The starting design is a 117-residue nanobody against the delta subunit of formate dehydrogenase from Pseudonocardia.

Target sequence: MKREESSIPTNVRMANDLAPYVRHFPAAVAHVELAEYLRRYWDSRMRLALFAQIDADQSGSDPLVLAAVALLRGQGTSLPDGP

Starting nanobody: QVQLQESGGGLVQAGGSLRLSCAASGSTSGLPMRGWYRQAPGKQRELVAVIGLGSTNYADSVKGRFTISRDNAKNTVYLQMDSLRPEDTAVYYCNAVDFPPRITDYWGQGTQVTVSS

Modelled complex:
């Protein structure tokens, strides 16, 4: 059980820690709130590291984190006014 | 360090209204999530309303009667409570969540709301 925590990459673990707090919002928008937090408060290096860590292995990621990342990558593709 | 100060509680007749305020002092960099909780005698603390970066949510028992809002310039959140009922009687606590560098919950001291029939 201890191995589970130490094997989760750092940015995935940090994002997972946010998931319980956004679960106060309706299920349809919880991932939107998490994505917006990552967009506003994480710099681009932190977000890119998260994407790489998820791409290597999704199994340690909270489902809300996966949904937020999917949304965030789509926003970065379609909206040039954010980083 | 963040400190939260509630105000606006008191005694009100059923059907009346109150507006609670929660001013945050200290760091102004964050607090992406703010909320109101309440605890009635003999009950556990329950979520009343929460406001994030673009969304709100409410307990089913207060939907349509209570409205949470925030004024970022004043670093203050509000709970407008309309159509108050005796079962809304509780101590109301404001909450703020600061995420970086670690997740920290901040709580106010609470303000009493009493709704008489």
């Amino acid at each position: 059980m201890k191995r589970e925590e130490s094997s989760i990459p750092t940015n995935v673990r940090m994002a997972n820690d946010l998931a319980p707090y956004v679960r106060h919002f309706p299920a349809a928008v919880a991932h939107v709130e998490l994505a917006e937090y990552l967009r506003r408060y994480w710099d681009s290096r932190m977000r890119l590291a998260l994407f790489a860590q998820i791409d290597a292995d999704q199994s340690g990621s909270d489902p809300l984190v996966l949904a937020a990342v999917a949304l965030l990558r789509g926003q970065g593709t379609s909206l040039p006014d954010g980083p | 360090q963040v400190q939260l100060q509630e105000s606006g509680g008191g005694l009100v007749q059923a059907g009346g209204s109150l507006r609670l305020s929660c001013a945050a002092s200290g760091s102004t960099s964050g607090l992406p999530m703010r909320g109101w909780y309440r605890q009635a005698p003999g009950k556990q603390r329950e979520l009343v309303a929460v406001i994030g970066l673009g969304s709100t949510n409410y307990a089913d028992s207060v939907k349509g009667r209570f409205t949470i809002s925030r004024d970022n310039a004043k670093n203050t959140v509000y709970l407008q409570m309309d159509s108050l009922r005796p079962e809304d009687t509780a101590v109301y606590y404001c909450n703020a969540v600061d995420f970086p560098p670690r997740i920290t919950d901040y709580w106010g001291q609470g303000t009493q709301v009493t709704v008489s029939s």

Residues are numbered sequentially along each chain, without an antibody scheme, and every substitution is in the binder. CDR2 lies against target E33 and the loop residues H24, F25 and P26, while CDR3 covers target D17, L18 and Y21. CDR1 reaches target Y21, H24, F25 and Y37, and framework L47 rests on target H24. All structures here are computed, and the binding effects estimated from them have not been tested by experiment.

The first mutant has S to M at position 29 and N to T at position 57. S29 grazes target Y41, while N57 hydrogen-bonds to the backbone of target H24 and packs against F25 and P26. Predicted binding is weaker. M29 finds no lasting contact and T57 only brushes the loop, perhaps because threonine is too short to make the amide's hydrogen bond.

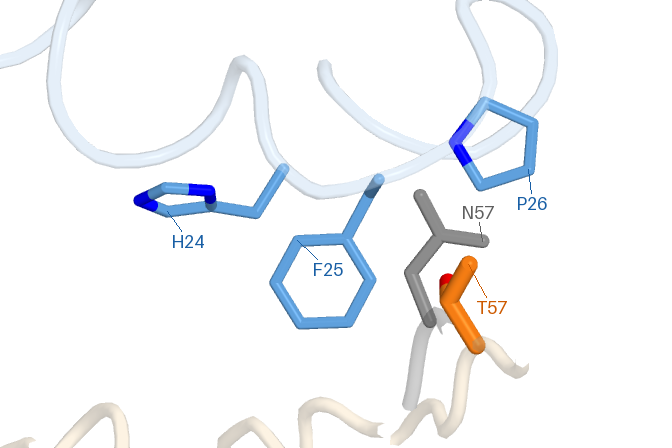
N to T at position 57 beside target H24, F25 and P26, with the old side chain gray, the new one orange and target residues blue. These views use one predicted model apiece and draw its polar contacts as dashes; only those that persist from model to model count as bonds in the text.

The next mutant combines I to L at position 51, V to Y at position 97 and I to S at position 103. I51 skims target F25, V97 rests on target Y21, and I103 lies across target D17, L18 and Y21. The modelled interaction gets weaker, with no reliable pose. Tyrosine may crowd target Y21 while serine removes nonpolar cover from the same patch.

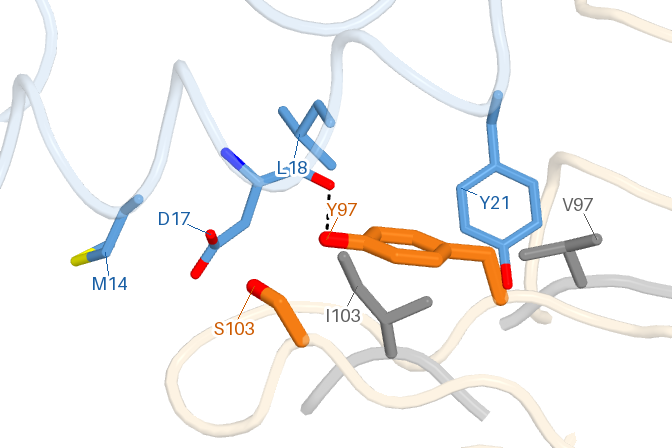
I to S at position 103 and V to Y at position 97, with target M14, D17, L18 and Y21.

P to M at position 32 comes with S to K at position 55. P32 sits against target Y37, and S55 touches target F25 and hydrogen-bonds to E33 through both backbone and side chain. The pair is predicted to be very damaging, and the binding mode becomes uncertain. Lysine could in principle pair with a glutamate, but no such benefit appears here.

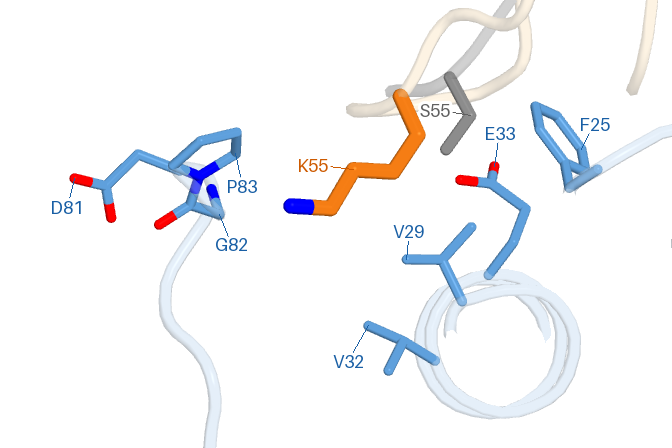
S to K at position 55, with target residues including F25, V29, V32 and E33.

P to S at position 100 alters a CDR3 residue that only grazes target Y37. Predicted binding is stronger, and this mutant becomes the running best. S100 makes equally little contact, but binder D105 gains a hydrogen bond to target Y21. Removing proline's backbone constraint may let the loop settle differently.

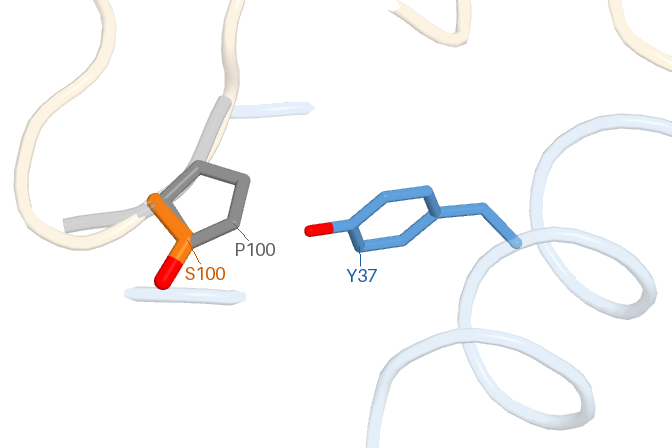
P to S at position 100 beside target Y37.

S to K at position 55 is now paired with T to N at position 56. S55 bonds to target E33 and touches F25, while T56 lightly meets target F25 and P26. The modelled interaction gets much weaker, and no dependable pose emerges. Lysine at 55 is common to two large losses, which makes it a suspect, though neither isolates it.

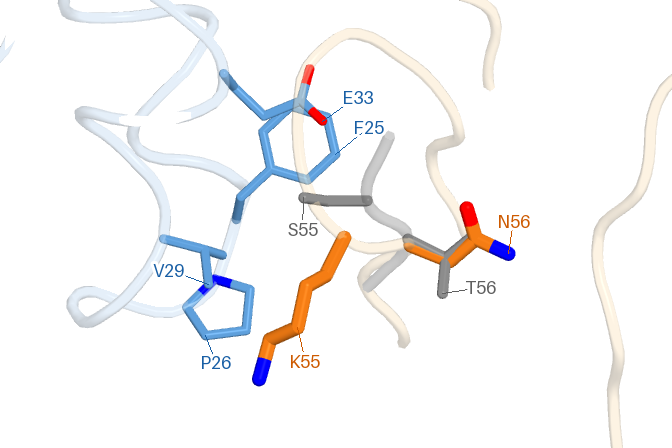
S to K at position 55 and T to N at position 56, laid onto the earlier pose near target F25, P26, V29 and E33.

Another mutant carries L to H at position 53, F to L at position 99 and I to F at position 103. L53 makes a backbone hydrogen bond to target E33 and packs against E36, Y37, R40 and Y41. F99 covers target L18, Y21 and Y37, and I103 meets target D17, L18 and Y21. Predicted binding is far weaker, without a trustworthy pose. Three contact residues change shape at once, so the cause cannot be assigned.

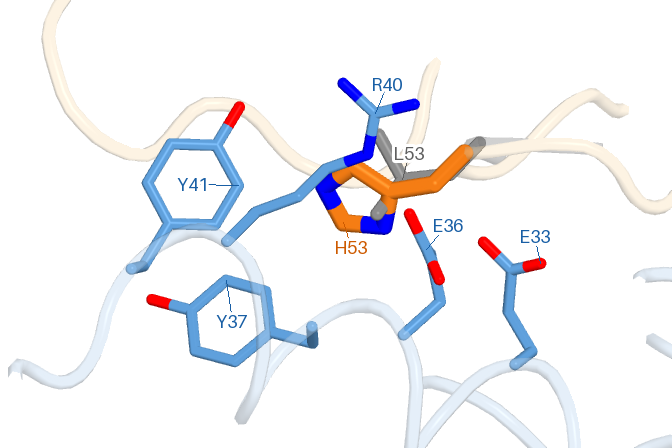
L to H at position 53, with target E33, E36, Y37, R40 and Y41.

Within CDR2, L to K at position 53 joins T to I at position 56 and N to F at position 57. L53 lies along the target helix from E33 to Y41, T56 skims target F25 and P26, and N57 bonds to the backbone of target H24. The set is predicted to be highly damaging and leaves the pose unresolved. Phenylalanine cannot supply that hydrogen bond, and lysine may bring a positive charge near target R40.

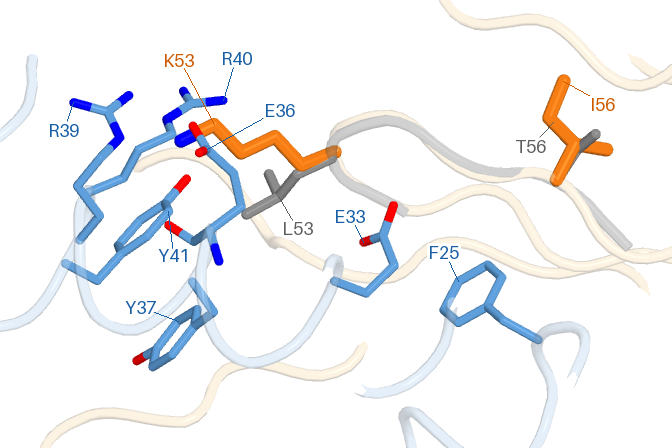
L to K at position 53 and T to I at position 56, laid onto the earlier pose near target residues including F25, E33, Y37 and R40.

M to Y at position 33, S to G at position 55 and F to M at position 99 span all three CDRs. M33 nestles among target Y21, H24 and F25, S55 bonds to target E33, and F99 covers target L18, Y21 and Y37. The modelled interaction gets far weaker, with no clear placement of the binder. One possibility is that a rigid tyrosine fits poorly among the target's rings.

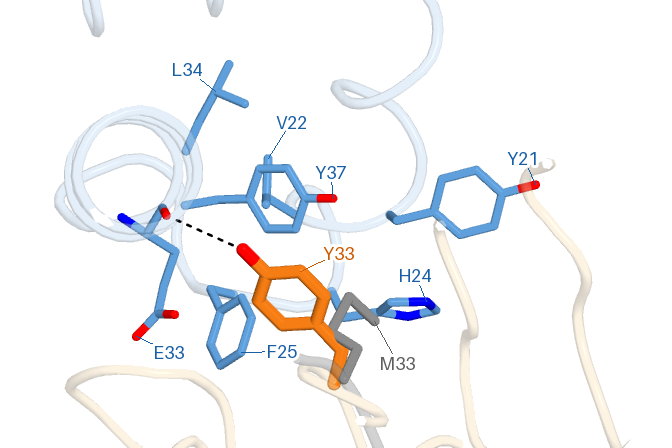
M to Y at position 33, with target residues including Y21, H24, F25 and Y37.

V to I at position 50 is tried with G to I at position 52. V50 packs against target H24 and F25, and G52 just reaches target F25 and E33. Predicted binding is much weaker, and the model finds no convincing pose. Both substitutions add bulk beside F25, where there may be little room.

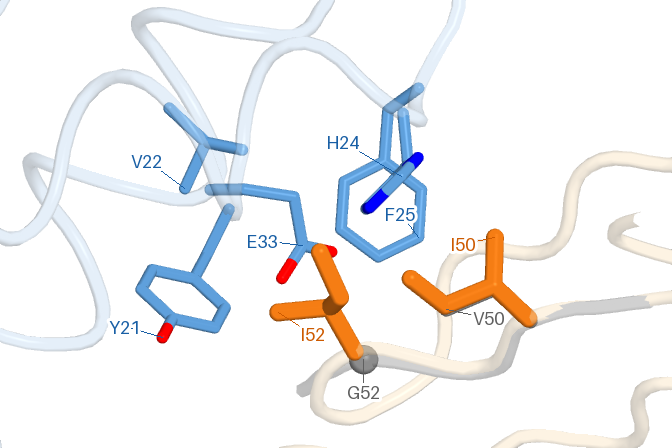
G to I at position 52 and V to I at position 50, laid onto the earlier pose near target residues including H24, F25 and E33.

I to V at position 103, alone, shortens the side chain lying on target D17, L18 and Y21. This is predicted to be damaging. V103 keeps D17 and Y21 but loses L18, so the missing methyl group probably provides useful hydrophobic contact in this loop arrangement.

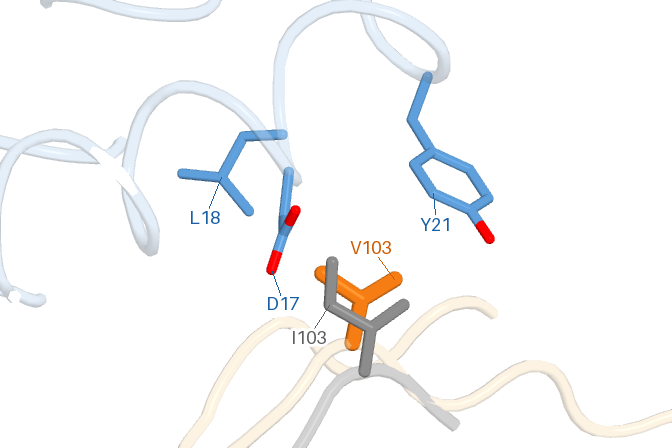
I to V at position 103, with target D17, L18 and Y21.

The following mutant has S to G at position 55, F to P at position 99 and I to V at position 103. S55 bonds to target E33, while F99 and I103 share target L18 and Y21 and reach Y37 and D17 respectively. The modelled interaction gets stronger, and all three pass into the running best. P99 packs against target L18, Y37 and Y41, and its backbone hydrogen-bonds to target W42. V103 now reaches target L18, binder P101 meets target M14 and W42, and the binder's framework Y37 bonds to target H24.

There are costs: G55 gives up the bonds to target E33, binder L53 leaves target Y41, and binder N57 leaves target F25. Proline may reshape CDR3 so that valine fits and more of the target is covered, but the mutant does not separate the three effects.

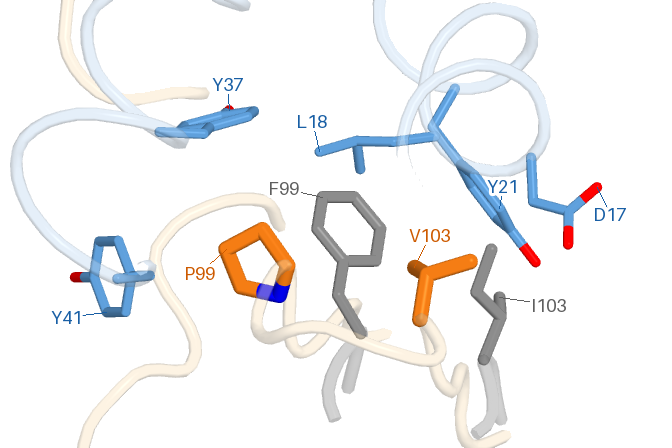
F to P at position 99 and I to V at position 103, with target D17, L18, Y21, Y37 and Y41.

Next come M to H at position 33, N to Y at position 57 and S to F at position 100. M33 rests on target Y21 and F25, N57 bonds to the backbone of target H24 and touches P26, and S100 brushes target Y41 and W42. Predicted binding is far weaker, and the pose shifts. H33 bonds to the backbone of target Y21, F100 meets target Y37, and binder D105 bonds to target H24. However, Y57 retains only target P26, binder P32 leaves target Y37 and Y41, and binder L47 leaves target H24. The new contacts apparently do not make up for the displaced ones.

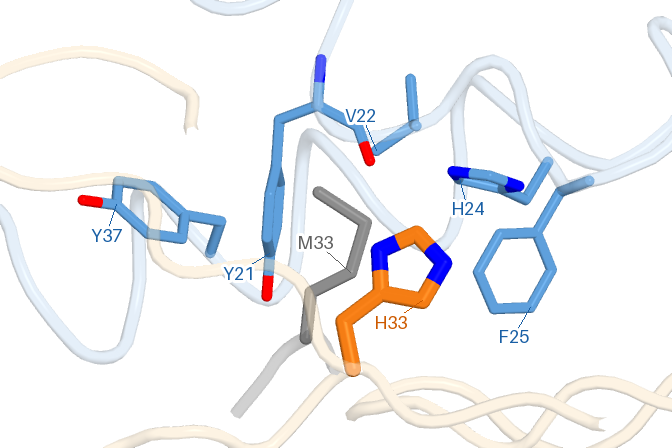
M to H at position 33, with target Y21, V22, H24, F25 and Y37.

G to P at position 30 accompanies R to L at position 102. G30 skims target Y41, and R102 lies against target M14. The pair is predicted to be severely damaging. P30 still only skims Y41, and L102 has no stable contact. Binder P99 also loses target L18 and its bond to W42, and binder P101 loses target M14, suggesting that CDR3 has slipped from this patch.

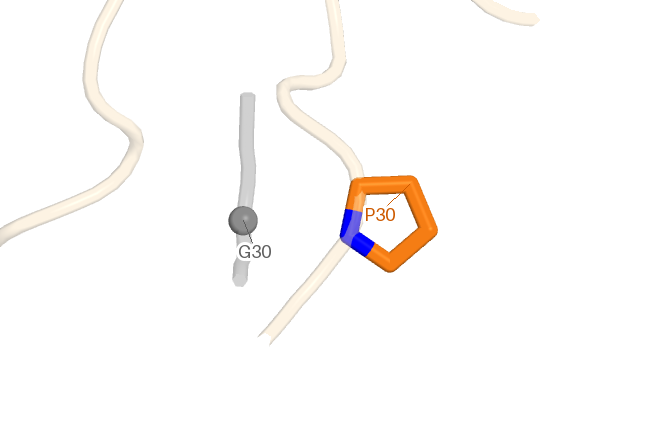
G to P at position 30, with the old binder laid onto the new pose and no target residue near enough to draw.

L to I at position 53, N to G at position 57 and P to Y at position 99 are made together. L53 contacts target E33, E36, Y37 and R40, N57 bonds to target H24, and P99 meets target L18, Y37, Y41 and W42. The modelled interaction gets much weaker, with no secure pose. Glycine removes the side chain that reaches H24, and tyrosine may undo the CDR3 shape that proline supports.

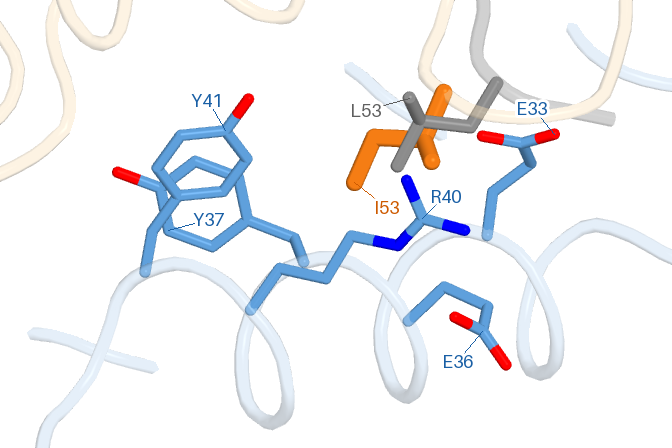
L to I at position 53, with target E33, E36, Y37, R40 and Y41.

A further mutant has P to I at position 32, I to K at position 51 and V to D at position 97. P32 sits against target Y37 and Y41, I51 grazes target F25, and V97 rests on target Y21. Predicted binding is far weaker, and the pose is uncertain. Putting charges at two nonpolar positions could disturb both the interface and the nanobody's own packing.

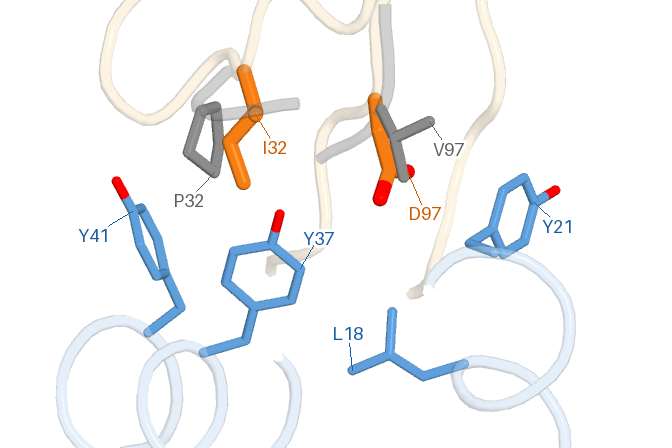
P to I at position 32 and V to D at position 97, laid onto the earlier pose near target L18, Y21, Y37 and Y41.

L to A at position 53 trims a residue that packs against target E36, Y37 and R40 and bonds through its backbone to E33. The substitution is predicted to be tolerated, with about equal binding, and the running best keeps leucine. A53 loses target R40, retains the other contacts and adds a backbone bond to target Y37. The backbone may therefore matter more here than side-chain length.

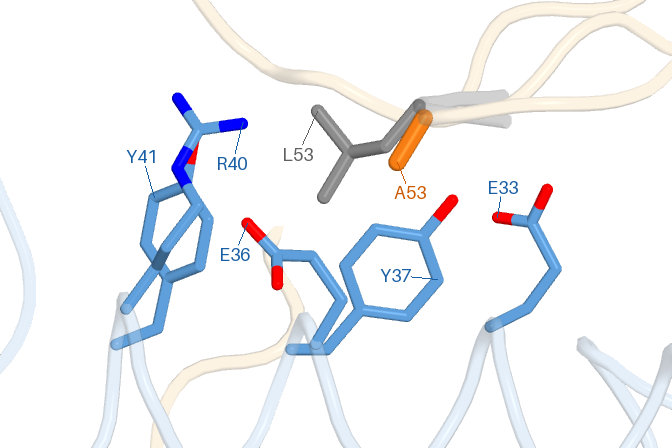
L to A at position 53, with target E33, E36, Y37, R40 and Y41.

P to M at position 32, by itself, replaces the ring lying against target Y37 and Y41. The modelled interaction gets far weaker, and no reliable pose remains. Proline probably offers a compact surface to the tyrosines while holding CDR1 in shape. This substitution could also account for the earlier loss when it accompanied lysine at 55.

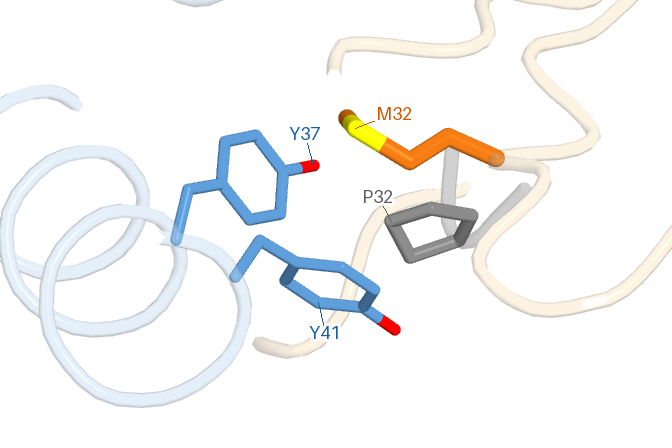
P to M at position 32, laid onto the earlier pose beside target Y37 and Y41.

M to L at position 33 is combined with G to Y at position 55. M33 packs against target Y21 and F25, while G55 makes only faint contact with target F25 and E33. The pair is predicted to be advantageous and becomes the running best. L33 keeps both partners and adds target Y37. Y55 lies against target F25, V29, V32 and E33 and restores a backbone hydrogen bond to E33. Both plausibly bury more nonpolar surface, though their separate contributions are unknown.

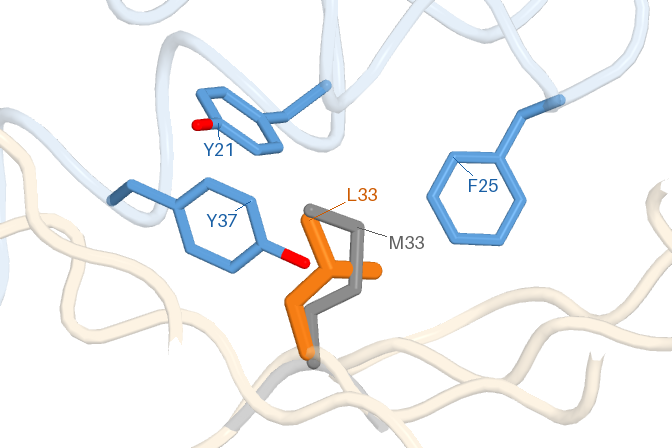
M to L at position 33, with target Y21, F25 and Y37.

This mutant is the best overall, with a confidently modelled interface and much stronger predicted binding than the start. It carries M to L at position 33, S to Y at position 55, F to P at position 99, P to S at position 100 and I to V at position 103.

Final nanobody: QVQLQESGGGLVQAGGSLRLSCAASGSTSGLPLRGWYRQAPGKQRELVAVIGLGYTNYADSVKGRFTISRDNAKNTVYLQMDSLRPEDTAVYYCNAVDPSPRVTDYWGQGTQVTVSS

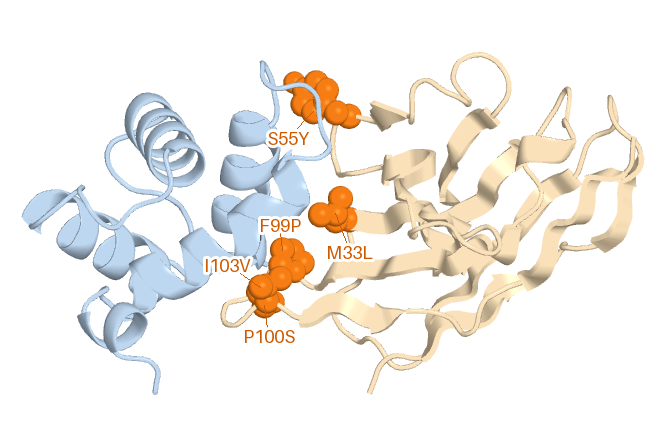
The whole final complex, with the target pale blue, the binder pale orange and side chains that differ from the start as orange spheres.

The predictions favor compact nonpolar side chains against this target's aromatic surface: binder P32, L33, V50 and V97 meet target Y21, H24, F25, Y37 and Y41. In CDR2, they favor backbone hydrogen bonds to target E33 from positions 53 to 55, with leucine or alanine at 53, tyrosine at 55 covering target F25, V29 and V32, and asparagine at 57 reaching the backbone of target H24. In CDR3, they favor serine at 100 and a loop in which P99, P101, R102 and V103 cover target M14, L18, W42 and M46. Framework Y37 and D105 of the binder add hydrogen bonds to target H24 and Y21 respectively.

The clearest substitutions to avoid are methionine at 32 and valine at 103 while 99 is still phenylalanine. With less certainty, because they appear only in combinations, the predictions also disfavor rings at 33, added bulk at 50 and 52, lysine at 55, tyrosine or aspartate at 97, and replacing N57 or R102.